# A minibinder against an HD domain-containing protein from Cyanophyceae

Target sequence: MQSRWESLLQPFQAEQEVGQKVLLDLFQAYSSAGRFYHTLEHIEQVLATINNLRSLSQNYAAIEFAAWFHDAIYNPKANDNEEKSAEYAVNILKALHIPSSTIEAVYSLIIKTKYHQDIDNIDSKIFLDADLSILGASPSKYKIYSQLIRKEYLWLSPGKYRTGRKQVLQSFLERERIYFTEKMFFALEQQARQNIKEEIGFL

Starting minibinder: MRRRFTEEDIARMEADLLAFKASFLDVDLMNILFKNYRFLRSALKSGDYSREDRRRIRKLLRQYREAVGRFFRLFI

This is the structural model for those sequences.
């Protein structure tokens, strides 16, 4: 994680102390109470997945920044996490003197995590597919993931959690495609649909 | 006989959308929005509505796609 962040900042010649403070603030955010899935491990998986898709990207640095910041503000009760995370990213990246065109791309990428439906460019497809790669994981990894999500929603009664989770999972199955890049679609689409159907049947 | 998509239908679905946007996560409102969203999609595919009513349904569906899209981040 440390070296990935340093390599990301190097082309922009960000001040080392400022860059290091930002990283520590991100570590603190992703270690906060109530996070069981939306942790540094999630960010590491997203970063690894976007790296595997790197050759398709137009602005790879923007996708990496979006990965680091996209869940930085996370309240499972709130409906504006993406807006707040995107605003947080903009403020931080300005302080790091990142070019405005890259900052605008990061903002747009993070906002698009809200919908997972508005796919108008390849960088958005890469980022959104990476964010949802867990859905197509092995059945054992998917089961662990689903248990971690339940823990983030313990403030909901079991009945309300099952109802809400089932509705979201059903809406993924109603899509023509869960994954938008050809690489992720061929690798994960069938497994993701199988994992989701199995969980809906258990819920 | 063609079905009608009335001003009362629009007002109700707009009110449901506003109620969700104005609050913290409410699973009951979320389920109402999913039901409305599926209805709007089904209505367009059915051929049961006039061209004018389909135009209204498409406009409201666009607003609903934004809100329902946020649900893909909930519980995920």
């Amino acid at each position: 994680m440390q070296s990935r962040w340093e390599s990301l900042l190097q082309p922009f010649q960000a001040e080392q102390e400022v860059g290091q403070k930002v990283l520590l603030d991100l570590f603190q955010a992703y270690s906060s109470a109530g996070r069981f899935y939306h942790t540094l491990e999630h960010i590491e998986q997203v970063l690894a997945t976007i790296n595997n898709l790197r050759s398709l990207s137009q602005n790879y640095a923007a996708i990496e920044f979006a990965a680091w910041f996209h869940d930085a503000i996370y309240n499972p009760k709130a409906n504006d996490n993406e807006e707040k995370s995107a605003e947080y990213a903009v403020n931080i990246l300005k302080a790091l003197h990142i070019p405005s065109s890259t900052i605008e791309a990061v903002y747009s990428l993070i906002i698009k995590t809200k919908y997972h439906q508005d796919i108008d460019n390849i960088d958005s497809k890469i980022f959104l597919d990476a964010d949802l790669s867990i859905l197509g994981a092995s059945p054992s990894k998917y089961k662990i993931y689903s248990q971690l999500i339940r823990k983030e929603y313990l403030w909901l009664s079991p009945g309300k959690y099952r109802t809400g989770r089932k509705q979201v999972l059903q809406s993924f199955l109603e899509r023509e495609r869960i994954y938008f890049t050809e690489k992720m679609f061929f690798a994960l689409e069938q497994q993701a649909r199988q994992n989701i159907k199995e969980e809906i049947g258990f819920l | 006989m063609r079905r009608r998509f009335t001003e009362e239908d629009i007002a109700r679905m707009e009110a449901d959308l506003l109620a969700f946007k104005a609050s913290f996560l409410d699973v009951d409102l979320m389920n109402i929005l999913f039901k409305n969203y599926r209805f709007l999609r089904s209505a367009l595919k059915s051929g049961d509505y006039s061209r004018e009513d389909r135009r209204r349904i498409r406009k409201l569906l666009r607003q609903y796609r934004e809100a329902v899209g946020r649900f893909f981040r909930l519980f995920i």

All structures and changes in binding described here are computed, not measured.

## The third helix and the tail

Q: Take two swaps in the binder, arginine 70 to lysine in helix 3 and leucine 74 to histidine in the tail. Arg70 lies against the target's Lys114, sharing a backbone hydrogen bond, while Leu74 only grazes Pro76, Tyr153 and Val168. Is this mutant predicted to bind more or less avidly than the start?

A: About equally. His74 hydrogen-bonds to the target's Asn79, Tyr153 and the backbone of Pro76 and Ala78, but Lys70 lets go of Lys114. Gain and loss may cancel.

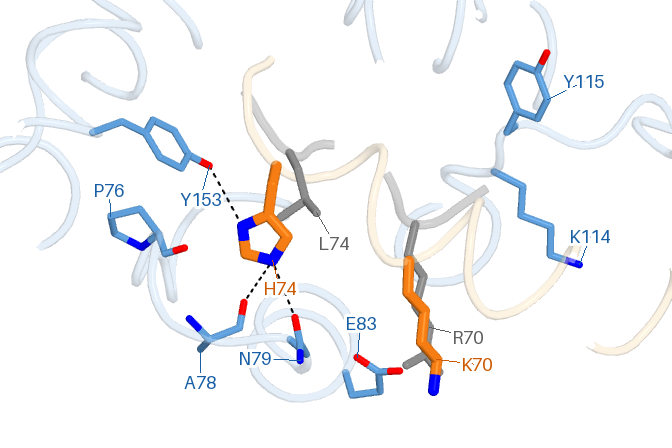
Arginine 70 to lysine and leucine 74 to histidine, with old side chains gray, new ones orange, and target residues including Pro76, Asn79 and Lys114 blue. Dashes in these pictures mark polar contacts in a single prediction; the text follows the consensus of the predictions, so the two can differ.

Q: The binder's Asp48, in a loop, has no lasting target contact, and Phe72, in helix 3, rests on the target's Ser171, Phe172 and Arg175. How is predicted binding affected by aspartate 48 to arginine with phenylalanine 72 to glutamine?

A: Hardly at all. Arg48 stays clear, while Gln72 hydrogen-bonds to the target's Gln117 and Ser171 and still touches Phe172. This site apparently tolerates a polar amide.

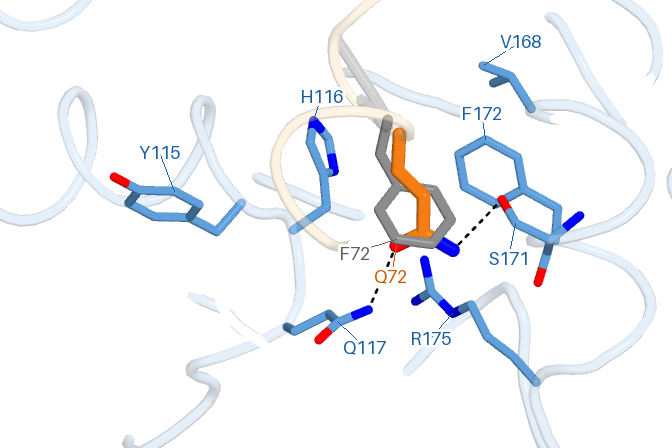
Phenylalanine 72 to glutamine, with the target's Gln117, Ser171, Phe172 and Arg175.

Q: Now combine phenylalanine 72 to glutamine with leucine 74 to histidine, replacing the ring on the target's Ser171 and Phe172 and the loosely held leucine. Does this weaken or strengthen the modelled association?

A: It strengthens it, and this mutant becomes the working design. Gln72 hydrogen-bonds to the target's Ser171, His74 to the backbone of Pro76 and Ala78, and the binder's Asn31 to Gln167. Polar side chains probably suit these polar partners, though neither swap is tested alone.

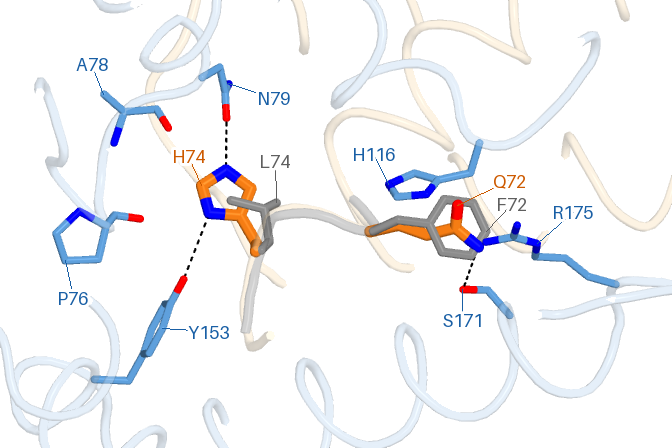
Phenylalanine 72 to glutamine and leucine 74 to histidine, with the target's Pro76, Ala78 and Ser171.

## The second helix

Q: In helix 2, Phe34 covers the target's Gln167 and Ser171, while Arg38 hydrogen-bonds to Gln167 and forms a salt bridge with Glu174. With phenylalanine 34 to leucine and arginine 38 to glycine, should we expect more or less avid binding than from the working design?

A: Less avid. Leu34 reaches only Gln167, and Gly38 holds nothing. Lost packing, lost charge pairing and glycine's tendency to loosen helices could all contribute.

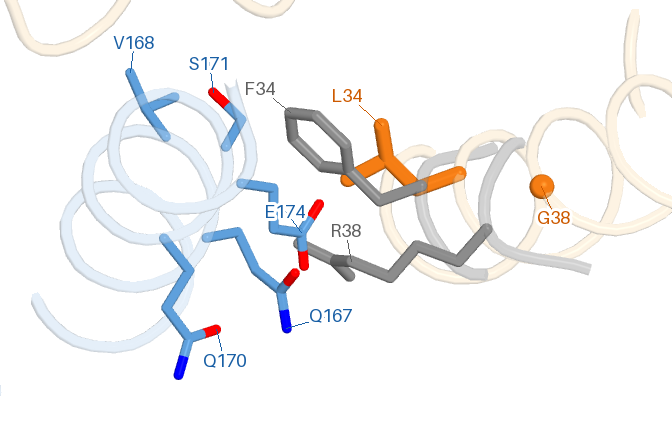
Phenylalanine 34 to leucine and arginine 38 to glycine, with the target's Gln167, Ser171 and Glu174.

Q: Val27, also in helix 2, sits against the target's Lys160 and Thr163. What does valine 27 to isoleucine do to computed binding?

A: Very little. Isoleucine meets the same residues, so its extra carbon seems to find nothing to fill.

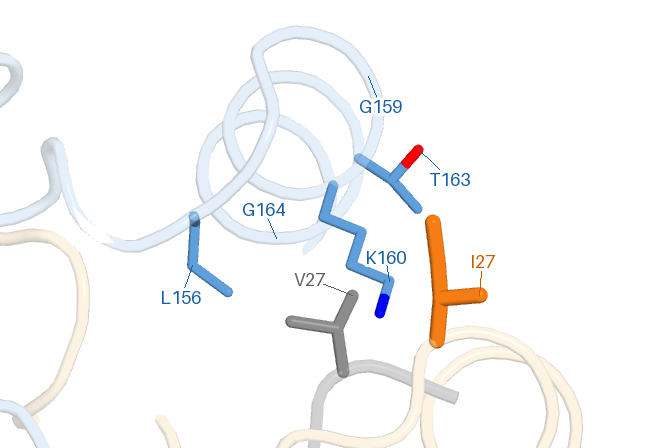
Valine 27 to isoleucine, with the target's Lys160 and Thr163.

Q: Does arginine 38 to alanine, replacing the binder's partner for the target's Gln167 and Glu174, weaken or strengthen the predicted association?

A: It weakens it greatly. Ala38 reaches neither, and a new salt bridge from the binder's Arg41 to Glu174 does not compensate. Alanine suits helices, so the likely cause is the missing long, charged side chain.

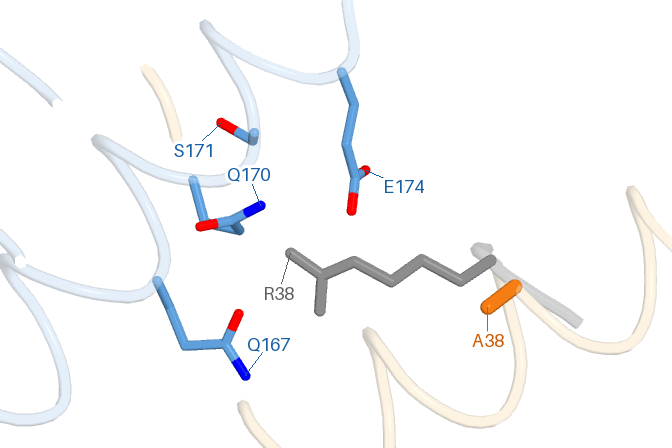
Arginine 38 to alanine, with the target's Gln167 and Glu174.

## The tail's pocket and the interface rim

Q: The ring of Phe75, in the binder's tail, nestles among the target's Tyr153, Leu156, Tyr161, Gly164, Arg165 and Val168. Is the phenylalanine 75 to asparagine mutant predicted to bind more or less avidly?

A: Far less avidly. Asn75 keeps only the contact with Val168 and a backbone hydrogen bond to Arg165. A small polar group presumably leaves this largely hydrophobic pocket unfilled.

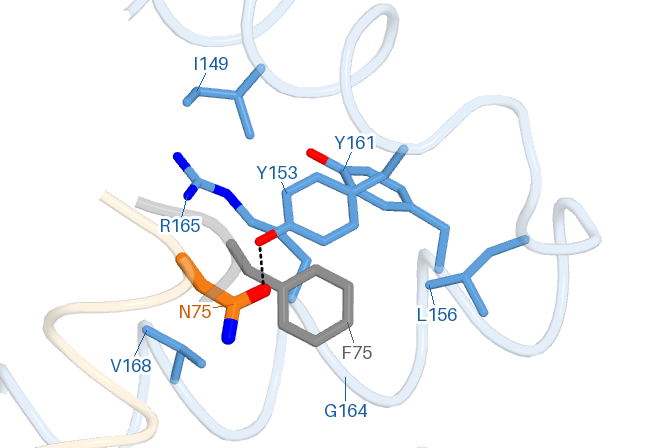
Phenylalanine 75 to asparagine, with the target's Tyr153, Leu156, Tyr161 and Val168.

Q: Arg41, in helix 2, merely brushes the target's Glu174. How does modelled binding respond to arginine 41 to leucine?

A: It scarcely moves. Leu41 makes no lasting contact, and with the binder's Arg38 already paired to Glu174, another positive charge looks dispensable.

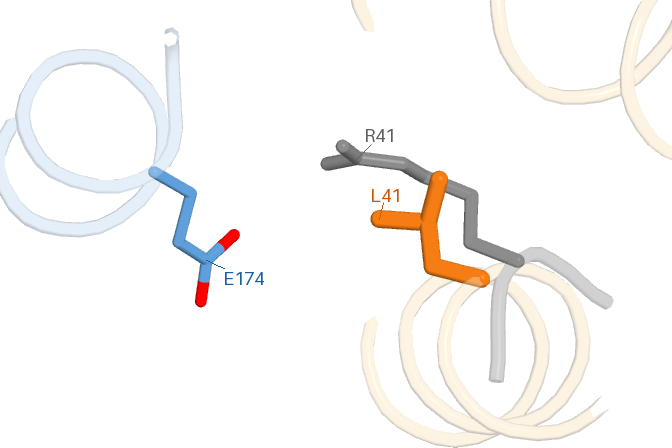
Arginine 41 to leucine, with the target's Glu174.

Q: The binder's terminal Ile76 leans on the target's Val168 and Phe172, and its backbone hydrogen-bonds to the target's His38. Is isoleucine 76 to valine expected to weaken or strengthen the association?

A: Neither. Val76 gives up the packing but keeps the hydrogen bond, suggesting that the backbone matters more here than side-chain length.

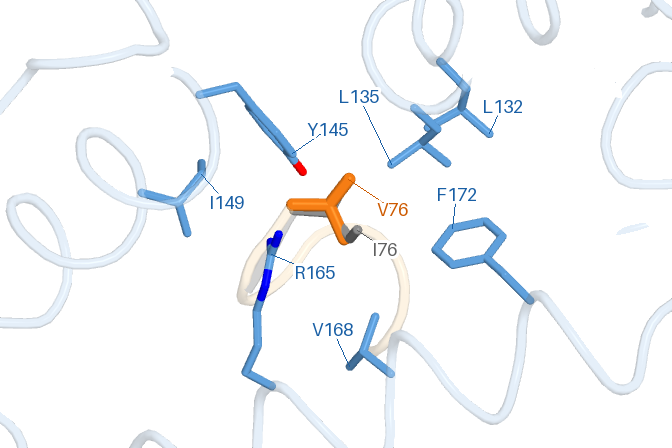
Isoleucine 76 to valine, with the target's Val168 and Phe172.

Q: The binder's Gln72 hydrogen-bonds to the target's Ser171, and Phe75 fills the pocket by Tyr153. Do glutamine 72 to alanine and phenylalanine 75 to valine give more or less avid binding in the model?

A: Much less avid. Ala72 touches only the target's Phe172, and Val75 packs only against Val168. The swaps cannot be separated, but valine loses the same pocket contacts as asparagine, suggesting that being hydrophobic is insufficient without size.

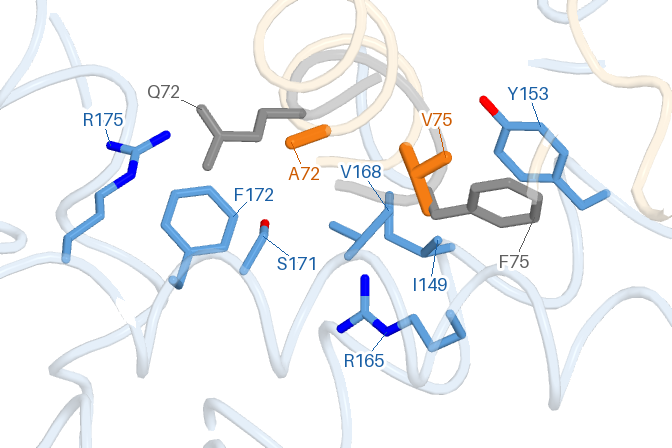
Glutamine 72 to alanine and phenylalanine 75 to valine, with the target's Tyr153, Val168, Ser171 and Phe172.

## Along both helices

Q: Ser23, in a binder loop, now has no steady partner, while Asn31 in helix 2 hydrogen-bonds to the target's Gln167. How is predicted binding affected by serine 23 to valine with asparagine 31 to serine?

A: Negatively. Val23 finds no partner either, and Ser31 only skims the target's Thr163 and Gln167. Serine may be too short for the hydrogen bond, although Val23 could share the blame.

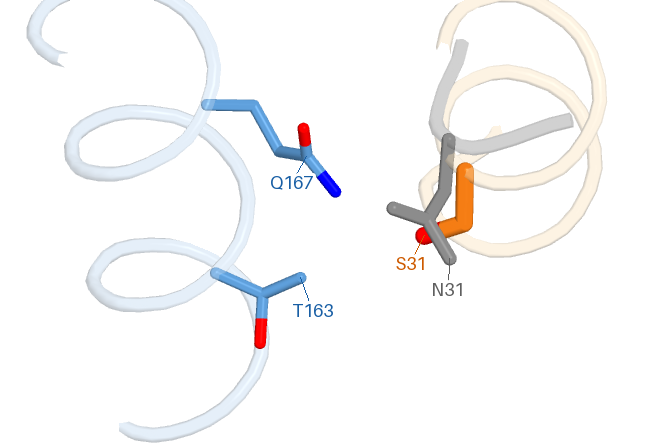
Asparagine 31 to serine, with the target's Thr163 and Gln167.

Q: The binder's Arg38 holds the target's Gln167 and Glu174, and Arg65 in helix 3 pairs with Asp118. Do arginine 38 to tryptophan and arginine 65 to alanine weaken or strengthen the computed association?

A: They weaken it. Trp38 lies on the target's Ser171 and Glu174, and Ala65 touches nothing. Both salt bridges go, so the cause is uncertain, but bulk seems a poor substitute for charge at position 38.

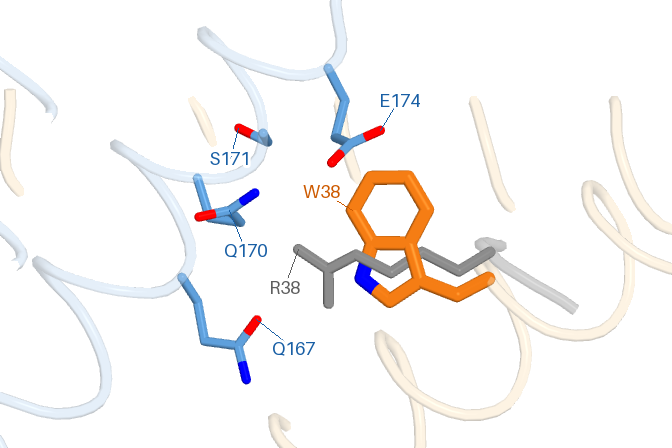
Arginine 38 to tryptophan, with the target's Gln167, Ser171 and Glu174.

Q: Consider arginine 65 to glutamine alone, replacing the binder's partner for the target's Asp118. Is this mutant predicted to bind more or less avidly?

A: More avidly, and it becomes the working design. Gln65 settles against the target's Gln117, and the binder's Arg70 gains packing with Asn79 and Tyr115. Helix 3 may seat better, and an exposed salt bridge can be worth little when water competes for both charges.

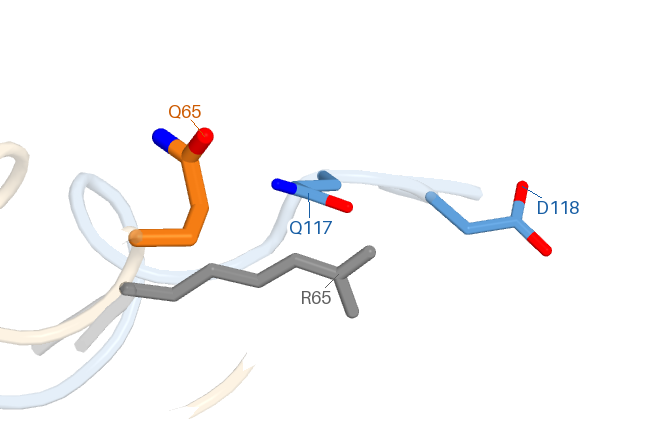
Arginine 65 to glutamine, with the target's Gln117 and Asp118.

Q: Neither Leu29 in helix 2 nor Ala67 in helix 3 steadily touches the target. What happens to modelled binding with leucine 29 to lysine and alanine 67 to glycine?

A: It falls sharply. The new residues also stay clear, so their contacts offer no explanation. Glycine might destabilize helix 3, or lysine might disturb the binder's own packing.

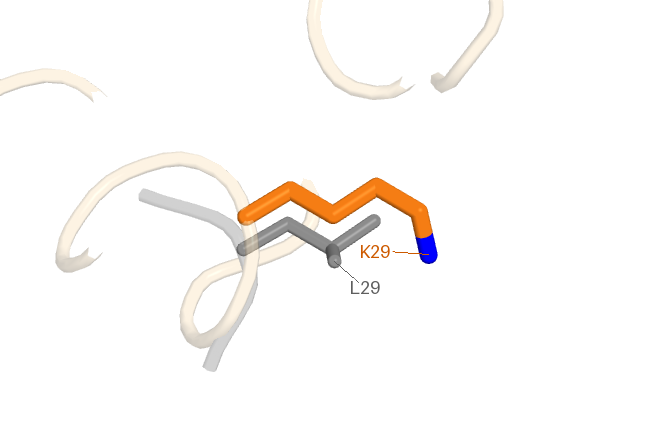
Leucine 29 to lysine, with no target residue close enough to be drawn.

Q: The binder's Arg70 now forms a salt bridge with the target's Glu83 and hydrogen-bonds to Tyr115 and the backbone of Asn79. Does arginine 70 to lysine weaken or strengthen the predicted association?

A: It does neither. Lys70 leaves the target's Tyr115 and approaches the like-charged Lys114, but keeps the bonds to Glu83 and Asn79. Either positive side chain seems to serve.

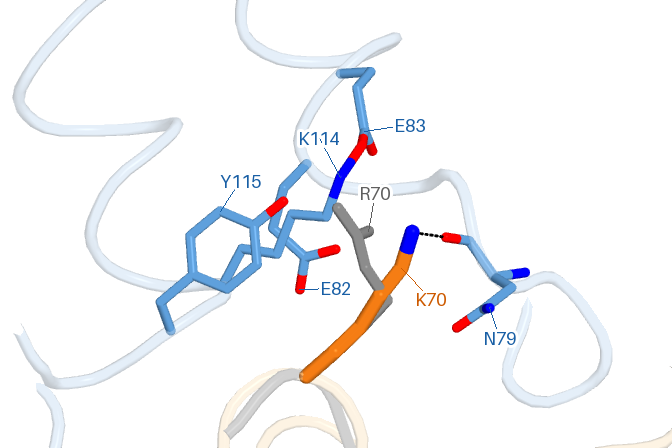
Arginine 70 to lysine, with the target's Asn79, Glu83, Lys114 and Tyr115.

Q: Tyr64, in helix 3, has no lasting target contact, whereas Arg70 grips the target's Asn79, Glu83 and Tyr115. Should tyrosine 64 to valine with arginine 70 to lysine bind more or less avidly in the model?

A: Far less avidly. Val64 stays off the target, and Lys70 keeps Glu83 but loses Asn79. Since lysine alone is tolerated, suspicion falls on Val64: a small, beta-branched residue may support the helix and fold less well.

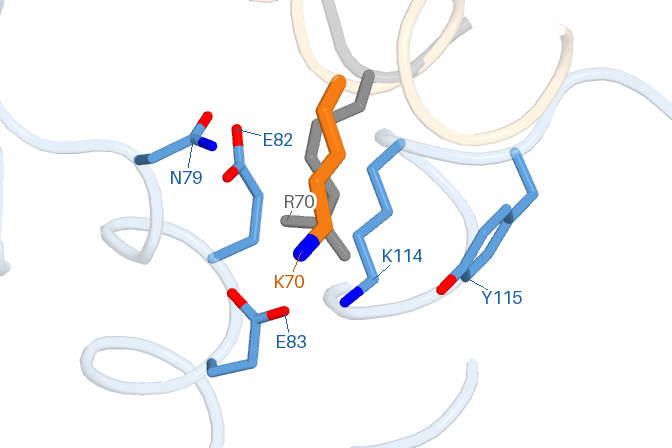
Arginine 70 to lysine, with the target's Asn79, Glu83 and Lys114.

Q: The binder's Val27 still rests on the target's Lys160 and Thr163. With Gln65 in place, how does valine 27 to isoleucine affect computed binding?

A: Negatively. Ile27 keeps those neighbours, while the binder's Arg70 loses packing with the target's Tyr115 and His74 its bond to Asn79. Local contacts do not explain why this swap is neutral earlier and costly here.

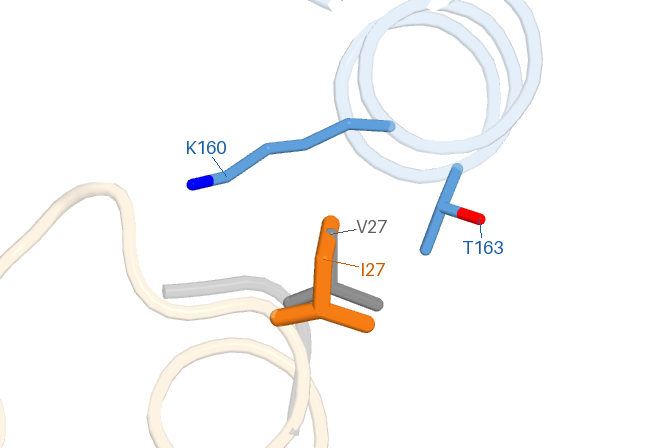
Valine 27 to isoleucine, with the target's Lys160 and Thr163.

Q: Does asparagine 31 to valine, at the binder's hydrogen bond to the target's Gln167, weaken or strengthen the predicted association?

A: It weakens it greatly. Val31 touches Gln167, but its side chain cannot hydrogen-bond. Together with the serine mutant, this suggests a need for a polar group with enough reach.

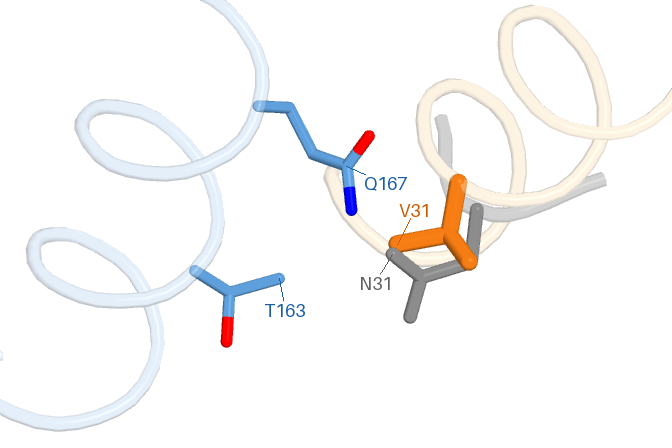
Asparagine 31 to valine, with the target's Thr163 and Gln167.

## What this target wants from a binder

The best design carries glutamine at 65 and 72 and histidine at 74, and is predicted to bind far better than the start.

Its sequence: MRRRFTEEDIARMEADLLAFKASFLDVDLMNILFKNYRFLRSALKSGDYSREDRRRIRKLLRQYQEAVGRFQRHFI

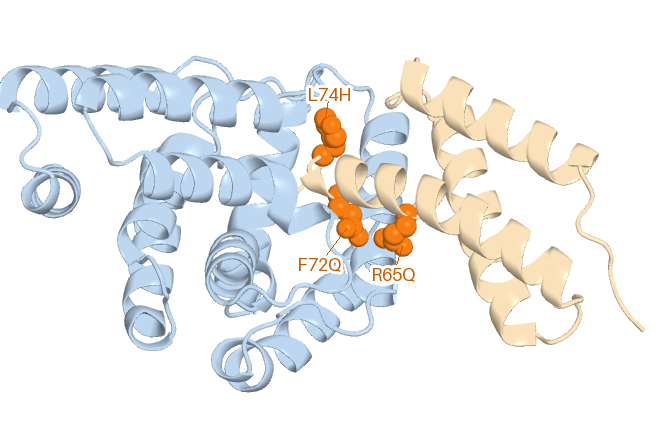
The final complex, with the target pale blue, the binder pale orange, and side chains that differ from the start as orange spheres.

The predictions favor a large aromatic side chain at binder position 75, filling the pocket around the target's Tyr153, Leu156 and Tyr161. In helix 2 they favor asparagine at 31 and arginine at 38, which hold the target's Gln167 and Glu174, with Phe34 packed between them.

Around helix 3 they favor polar residues: Gln65 beside the target's Gln117, a positive charge at 70 for Glu83, and Gln72 with His74 to bond to Ser171 and the Pro76 to Asn79 loop. The binder's Arg73 pairs with the target's Asp71, Glu82 and Asp131 and looks worth keeping, though no mutant tests it.

Binder positions 41 and 76 tolerate the swaps tried, while extra bulk at 27 brings no predicted gain. The predictions argue against shrinking 75, removing the charge at 38 or losing the hydrogen bond at 31. They also urge caution with glycine or valine in helix 3, even at positions that do not touch the target.